The target is a desulfoferrodoxin ferrous iron-binding domain-containing protein from Candidatus Portnoybacteria, possibly shown here as a single domain. Its site comprised the N-terminal loop and a neighbouring surface of strands and loops bearing both aromatic and charged side chains. All structures and binding effects described here were computed, and none was measured.

Target sequence: MLISFPENPEKLTAFEKMHIPAVWLLGSQIKVTVGEKPHLMMPNHFIEWIELYDGEECLARVELRPQQKAEFIVDIGGRVGYFKARALCSQHGLWQSGWR

Starting binder: SELERLFEELYKVFDEVIRVMEEKGLDASKFKAKLERLKRIVEKGLNERRMEKVYNVIDSMMRIIARKGLSEFLNEIDFIEMRIGNAFKRLQ

Folding the sequences together gives this model.
């Protein structure tokens, strides 16, 4: 499945703001939300899962249901890495954040 | 082609990372091996499955860069990866 990237990372569309995961560094924790603008969580249109990566290594994954918020938090301690999040929308495919 | 130019840009940045690693006395051998692997994948021609491998190899190289304290390279490489992804999708 091909990853969708923003056409212009400095000027996201509203559609992109709802699908591209937002990654927040909060001291020893990372919070991931999908997206900067909250995505719908309806039975036929929702974020199915979110994954956090350090490089090619998946650090955490949450599988979601329509009633849930599309977010999670993970403790990374003092880890230094190349952090990105991926999220799958039931209708609009696979999206990945930029580096944080 | 646009895709060929973008990979050439990427390889130039990775070559500069190697030069900097070696100037600092860091071991670049794993990074060099990953760069050669990346080139071999690209030389076979790209499809969806090979692009997944390309992303995995690039991301593993980016993690090495981050862990060796060379994070000044990461933004440029991240943008090149995004441009590669968008260029590949336009060919589909």
């Amino acid at each position: 499945m091909l990853i969708s990237f923003p056409e212009n990372p400095e000027k996201l569309t509203a559609f992109e703001k709802m699908h591209i995961p937002a990654v927040w560094l909060l001291g020893s924790q990372i919070k991931v939300t999908v997206g900067e603008k909250p995505h719908l969580m309806m039975p036929n249109h929702f974020i199915e899962w979110i994954e956090l990566y350090d490089g090619e290594e998946c650090l955490a994954r949450v599988e979601l249901r329509p009633q849930q918020k599309a977010e999670f938090i993970v403790d990374i301690g003092g880890r230094v890495g190349y952090f990105k999040a991926r999220a799958l929308c039931s209708q609009h495919g696979l999206w990945q954040s930029g580096w944080r | 082609s646009e895709l060929e130019r973008l990979f050439e840009e990427l390889y130039k940045v990775f070559d500069e990372v190697i030069r900097v690693m070696e100037e600092k006395g860091l071991d670049a051998s794993k990074f060099k091996a990953k760069l050669e692997r990346l080139k071999r994948i690209v030389e076979k021609g790209l499809n969806e499955r090979r692009m997944e491998k390309v992303y995995n190899v690039i991301d593993s190289m980016m993690r090495i860069i981050a862990r060796k304290g060379l994070s000044e390279f990461l933004n440029e490489i991240d943008f090149i990866e995004m441009r590669i992804g968008n260029a590949f999708k336009r060919l589909q």

The binder, a 92-residue minibinder, faced the target with its third and fourth helices. Each candidate was made from the best design so far, the template, and compared with it.

The first candidate, with aspartate 78 to leucine and glutamate 81 to valine, showed greatly reduced predicted binding and had no reliable placement on the target. Both helix 4 acids had formed salt bridges with target Lys84, and Asp78 had also hydrogen-bonded to target Tyr82 and the Trp99 backbone. Hydrocarbon side chains can do neither, which probably explained the loss.

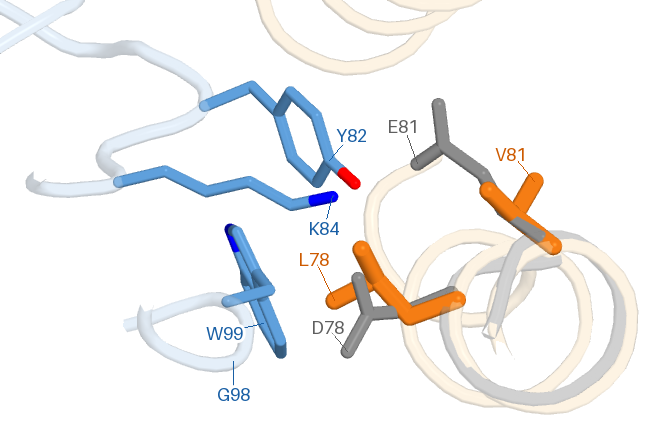
Aspartate 78 to leucine and glutamate 81 to valine, overlaid on the template's pose near target Tyr82, Lys84 and Trp99, with old side chains gray, new ones orange and target residues blue. Here and below, any dashes link polar atoms that lie close in one sampled model; the description keeps to bonds found in a majority of the models.

What glutamate 52 to serine with arginine 63 to asparagine produced was far weaker predicted binding, with no dependable pose. In helix 3, Glu52 had hydrogen-bonded to the backbone of target Met1, while Arg63 had paired with target Glu56 and Glu57. A short, neutral asparagine would be a poor partner for that acidic patch, though either change could have been responsible.

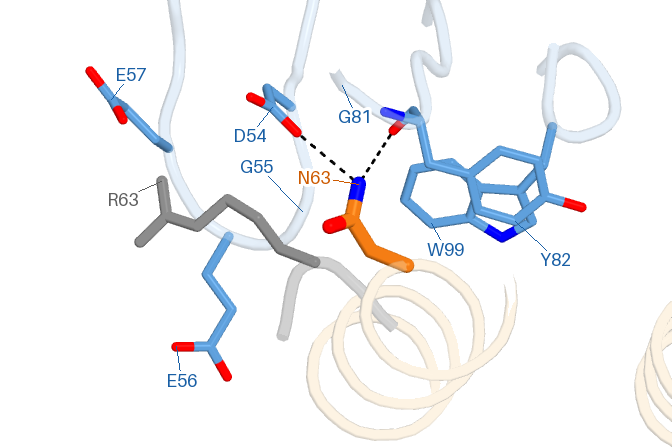
Arginine 63 to asparagine, with target Asp54, Gly55, Glu56 and Glu57.

Following glutamate 52 to histidine and asparagine 56 to arginine, the modelled complex was more stable, and this candidate became the template. His52 kept the hydrogen bond to the target's Met1 backbone. Binder Arg56 only grazed target Glu56, as the asparagine had. Extra positive charge may have suited the nearby acids, but the contacts did not explain the gain.

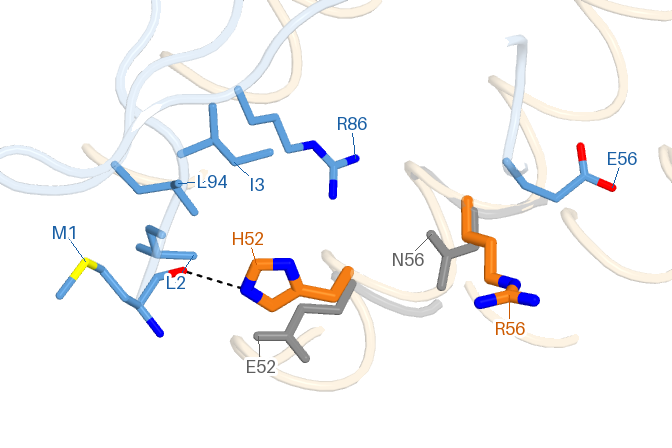
Glutamate 52 to histidine and asparagine 56 to arginine, with target Met1, Ile3 and Glu56.

The variant with glutamate 48 to aspartate and leucine 74 to phenylalanine showed sharply reduced predicted binding and could not be placed with confidence. Glu48, in helix 3, had lain against target Met1 and Leu2 and hydrogen-bonded to their backbone. Leu74, in helix 4, had rested on target Tyr82 and Trp99. Lost reach at the first position or crowding at the second could have been the cause.

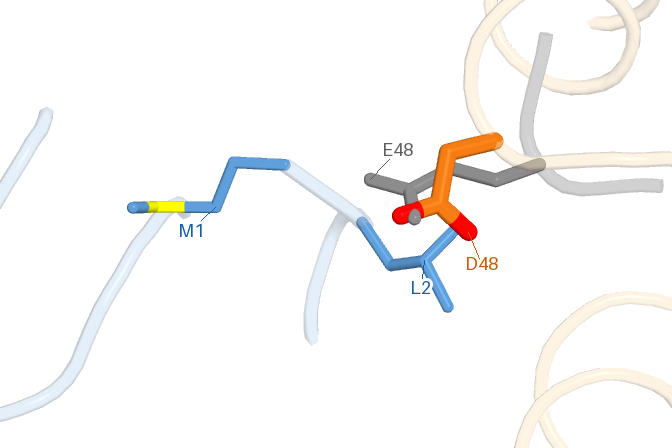
Glutamate 48 to aspartate, with target Met1 and Leu2.

Glutamate 48 to arginine with arginine 67 to methionine produced much weaker computed binding. Arg48 touched target Leu2 but made none of the backbone hydrogen bonds. Met67, in helix 3, lay against target Val80 and Gly81, giving up a salt bridge to target Asp54 and a hydrogen bond to the Val80 backbone. The binder shifted, and its Arg63 and Asn86 also lost polar contacts. Relief from repulsion by target Arg79 apparently did not compensate.

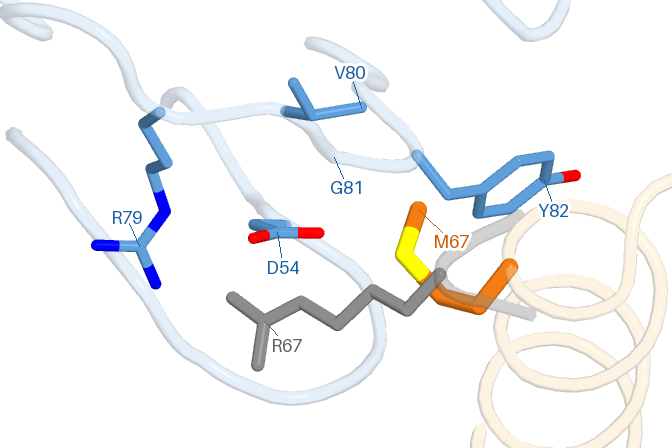
Arginine 67 to methionine, with target Asp54, Arg79, Val80 and Gly81.

After glutamate 48 to glutamine and arginine 56 to lysine, the predicted complex was far less stable. Lys56 brushed target Glu56 just as arginine had. Gln48 still touched target Leu2 but lost the backbone hydrogen bonds, and binder Asp59 lost a salt bridge to target Lys84. Glutamine matches glutamate in length, so the charge may have mattered.

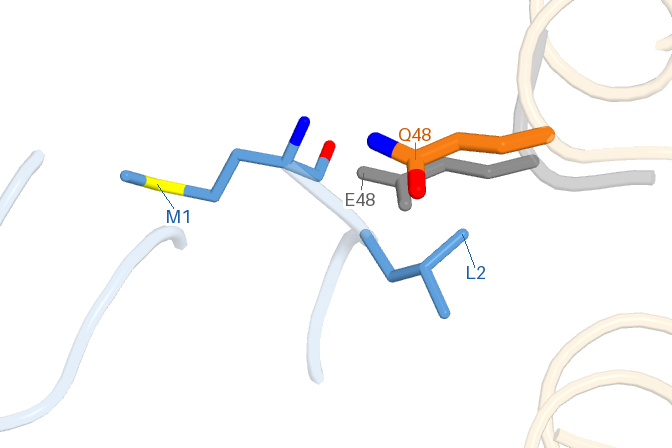
Glutamate 48 to glutamine, with target Met1 and Leu2.

The asparagine 86 to leucine variant showed greatly reduced predicted binding. This helix 4 residue traded a hydrogen bond to the backbone of target Pro6 for packing against target Phe5, Pro6 and Glu7, and binder Asp78 lost its bond to target Tyr82. The exposed backbone seemed to need a polar partner more than a similarly sized hydrophobic one.

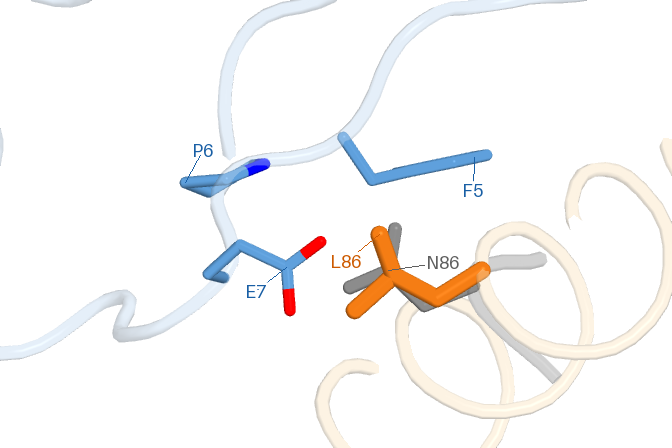
Asparagine 86 to leucine, with target Phe5, Pro6 and Glu7.

What glutamate 48 to aspartate produced on its own was far weaker predicted binding, without a reliable pose. The charge was intact, so a side chain one carbon shorter probably could not reach the backbone of target Met1 and Leu2. This change was enough to account for the earlier loss alongside Phe74, leaving that phenylalanine's effect unknown.

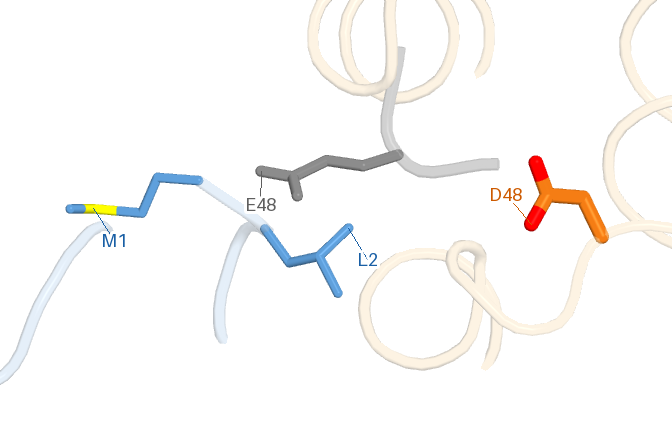
Glutamate 48 to aspartate, overlaid on the template's pose beside target Met1 and Leu2.

Following methionine 51 to isoleucine, the computed complex was more stable, and the change was carried forward. Met51, in helix 3, had made no lasting target contact, whereas Ile51 lightly touched target Leu2. Binder His52 gained packing on target Ile3, although binder Asp59 lost a salt bridge to target Arg86. The branched side chain may have helped seat the target's N-terminus.

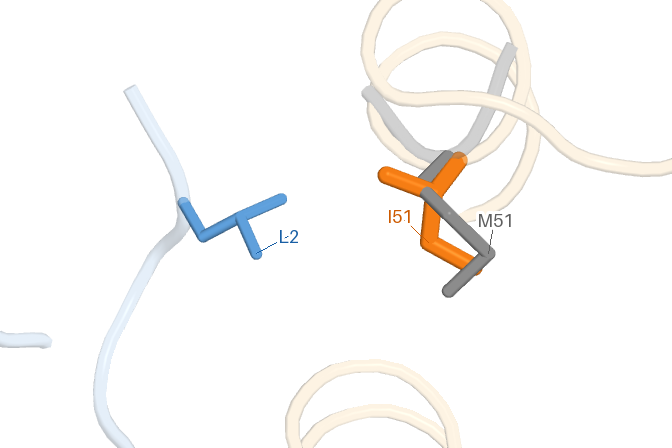
Methionine 51 to isoleucine, with target Leu2.

The variant with methionine 62 to alanine and asparagine 86 to glutamine showed much reduced predicted binding and no trustworthy pose. Met62, in helix 3, had covered target Tyr82, which alanine is probably too small to do. Glutamine kept the amide but may have overshot the backbone of target Pro6. The two effects could not be separated.

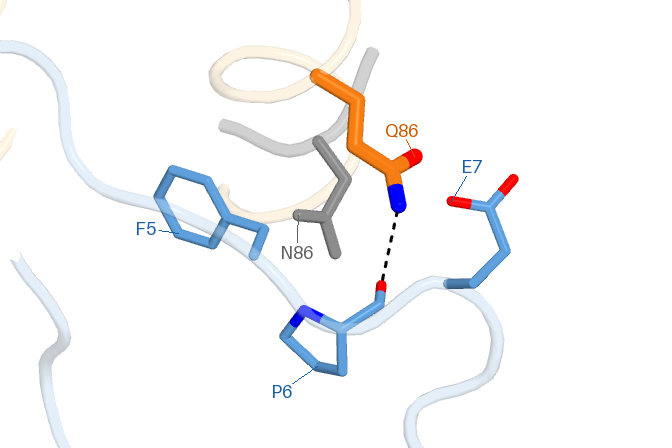
Asparagine 86 to glutamine, with target Phe5, Pro6 and Glu7.

Glutamate 72 to glutamine produced essentially unaltered predicted binding, and the template stayed. Neither side chain at this helix 4 position made steady contact with the target, so the charge appeared to matter little.

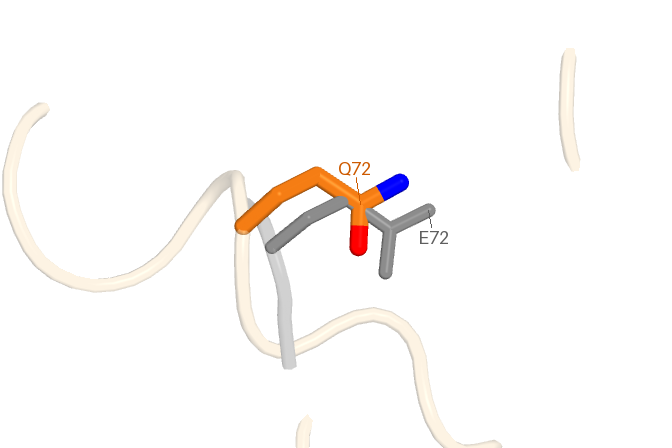
Glutamate 72 to glutamine, with no target residue close enough to draw.

After isoleucine 77 to leucine, the modelled complex was more stable, giving a new template. Neither residue engaged the target, but nearby in helix 4, Asn75 went from packing against target Trp99 to hydrogen-bonding with it. Leucine suits helices better than isoleucine and may have adjusted the local geometry.

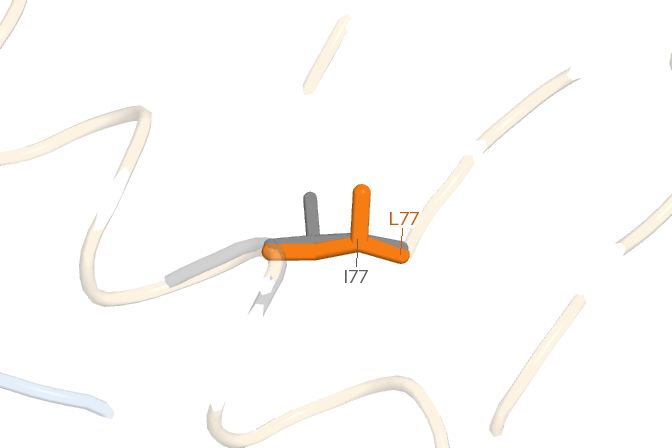
Isoleucine 77 to leucine, with no target residue within drawing range.

The leucine 26 to isoleucine variant showed about the same predicted binding and was not kept. This loop position had no steady target contact before or after.

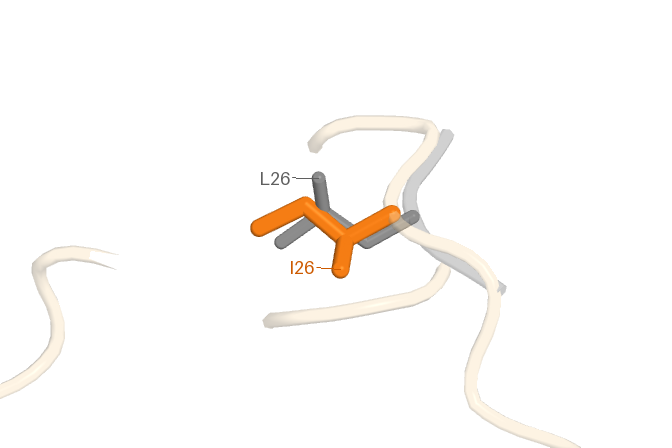
Leucine 26 to isoleucine, with no target residue near enough to show.

What alanine 33 to serine with arginine 63 to serine produced was weaker predicted binding. Position 33, in helix 2, stayed out of the interface. Ser63 hydrogen-bonded to target Asp54, but arginine's salt bridges to target Asp54 and Glu57 were gone, as were hydrogen bonds from binder Arg67 and Asn75. The missing positive charge was the likelier cause.

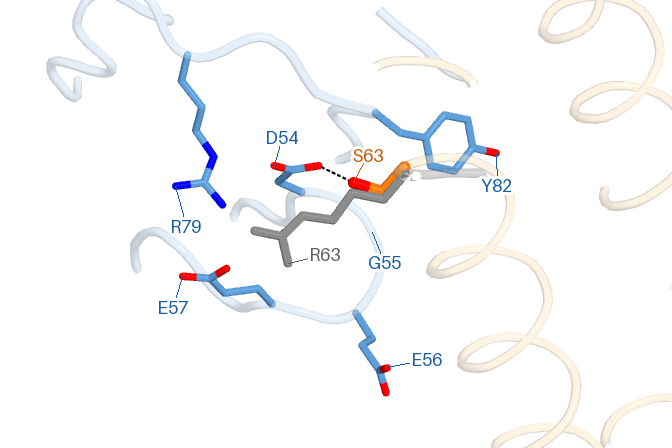
Arginine 63 to serine, with target Asp54, Glu56, Glu57 and Arg79.

Following glycine 85 to isoleucine and asparagine 86 to histidine, the predicted complex was far less stable and its arrangement uncertain. Gly85 had just touched target Phe5, and in this template Asn86 had hydrogen-bonded to the backbone of both target Phe5 and Pro6. Added bulk at either position may have crowded that loop.

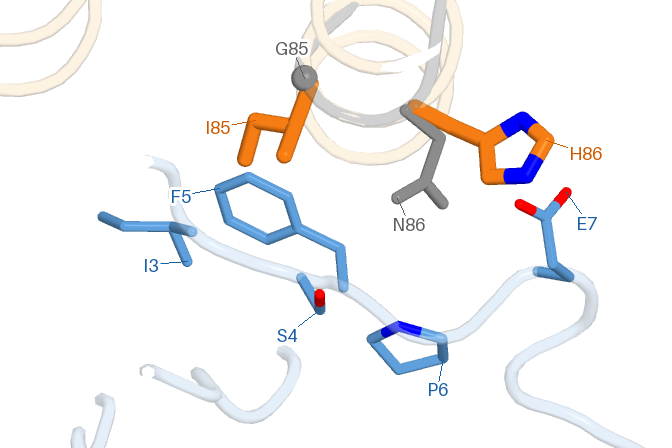
Glycine 85 to isoleucine and asparagine 86 to histidine, overlaid on the template's pose near target Phe5, Pro6 and Glu7.

The variant with valine 54 to alanine and alanine 66 to valine, both in helix 3, showed improved predicted binding and became the template. Binder position 54 made no steady target contact either way. Val66 kept alanine's contact with target Gly81 and also reached target Tyr82, while binder Glu81 lost a hydrogen bond to that tyrosine. Better cover of the ring plausibly helped, though neither change was tested alone.

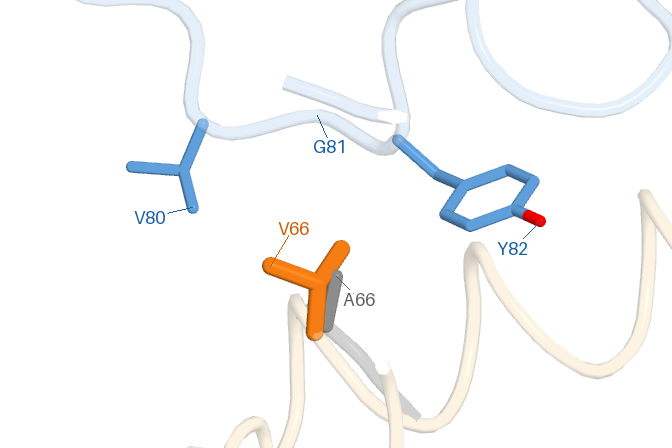
Alanine 66 to valine, with target Val80, Gly81 and Tyr82.

Serine 60 to lysine with aspartate 78 to serine produced much weaker computed binding. Lys60, in helix 3, only skimmed target Glu56, against which serine had packed. Ser78 still touched target Trp99 but lost the bonds to its backbone and to target Tyr82 and Lys84. Binder Arg67 also lost its salt bridge to target Asp54. As in the first candidate, removing the carboxylate at 78 was a likely cause.

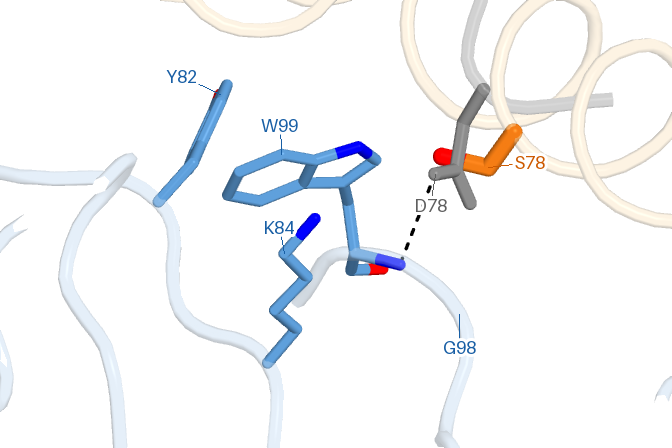
Aspartate 78 to serine, with target Tyr82, Lys84, Gly98 and Trp99.

After asparagine 86 to arginine, the modelled complex was far less stable and had no well-defined pose. Although target Glu7 offered an opposite charge nearby, the long side chain probably could not reproduce asparagine's close bonds to the backbone of target Phe5 and Pro6.

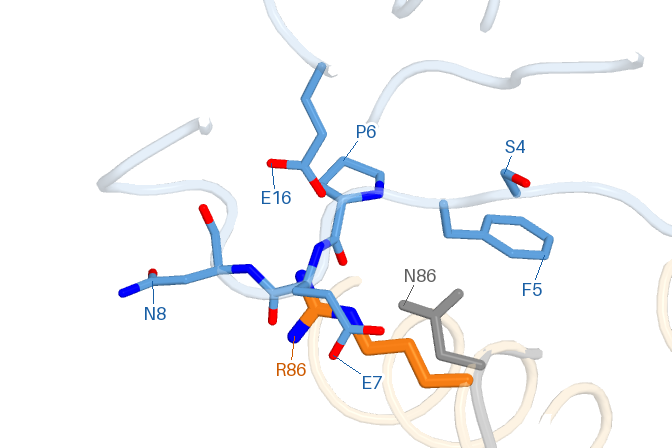
Asparagine 86 to arginine, overlaid on the template's pose near target Phe5, Pro6 and Glu7.

The best design overall carried Ile51, His52, Ala54, Arg56, Val66 and Leu77. It was predicted to bind far better than the starting binder, with a confidently modelled interface.

Final binder: SELERLFEELYKVFDEVIRVMEEKGLDASKFKAKLERLKRIVEKGLNERRIHKAYRVIDSMMRIIVRKGLSEFLNELDFIEMRIGNAFKRLQ

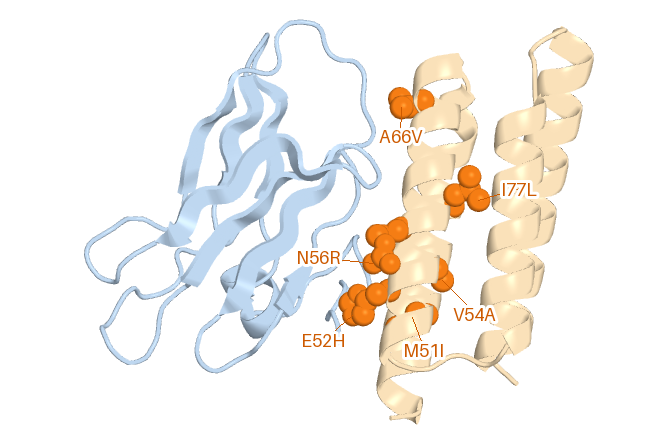
The whole final complex, with the target pale blue, the binder pale orange and side chains that differ from the start as orange spheres.

Against this target, the predictions favored precisely sized polar side chains along the N-terminal backbone: binder Glu48 at the very start of the target chain, and binder Asn86 at target Phe5 and Pro6. Every candidate that replaced either fared far worse. They also favored designs keeping an acid at binder position 78, between target Tyr82, Lys84 and Trp99, and arginines at 63 and 67 facing the acidic patch around target Asp54, although these were only changed in pairs with other positions.

Hydrophobic cover completed the favored interface, with binder Met62, Val66 and Leu74 on target Tyr82, and binder Tyr55 and Met82 on target Phe5. Predicted gains came with modest changes around these anchors, such as Ile51 and Leu77. The changes to avoid were shortening or neutralizing Glu48, making position 86 larger or hydrophobic, and stripping the charge from the salt-bridging residues.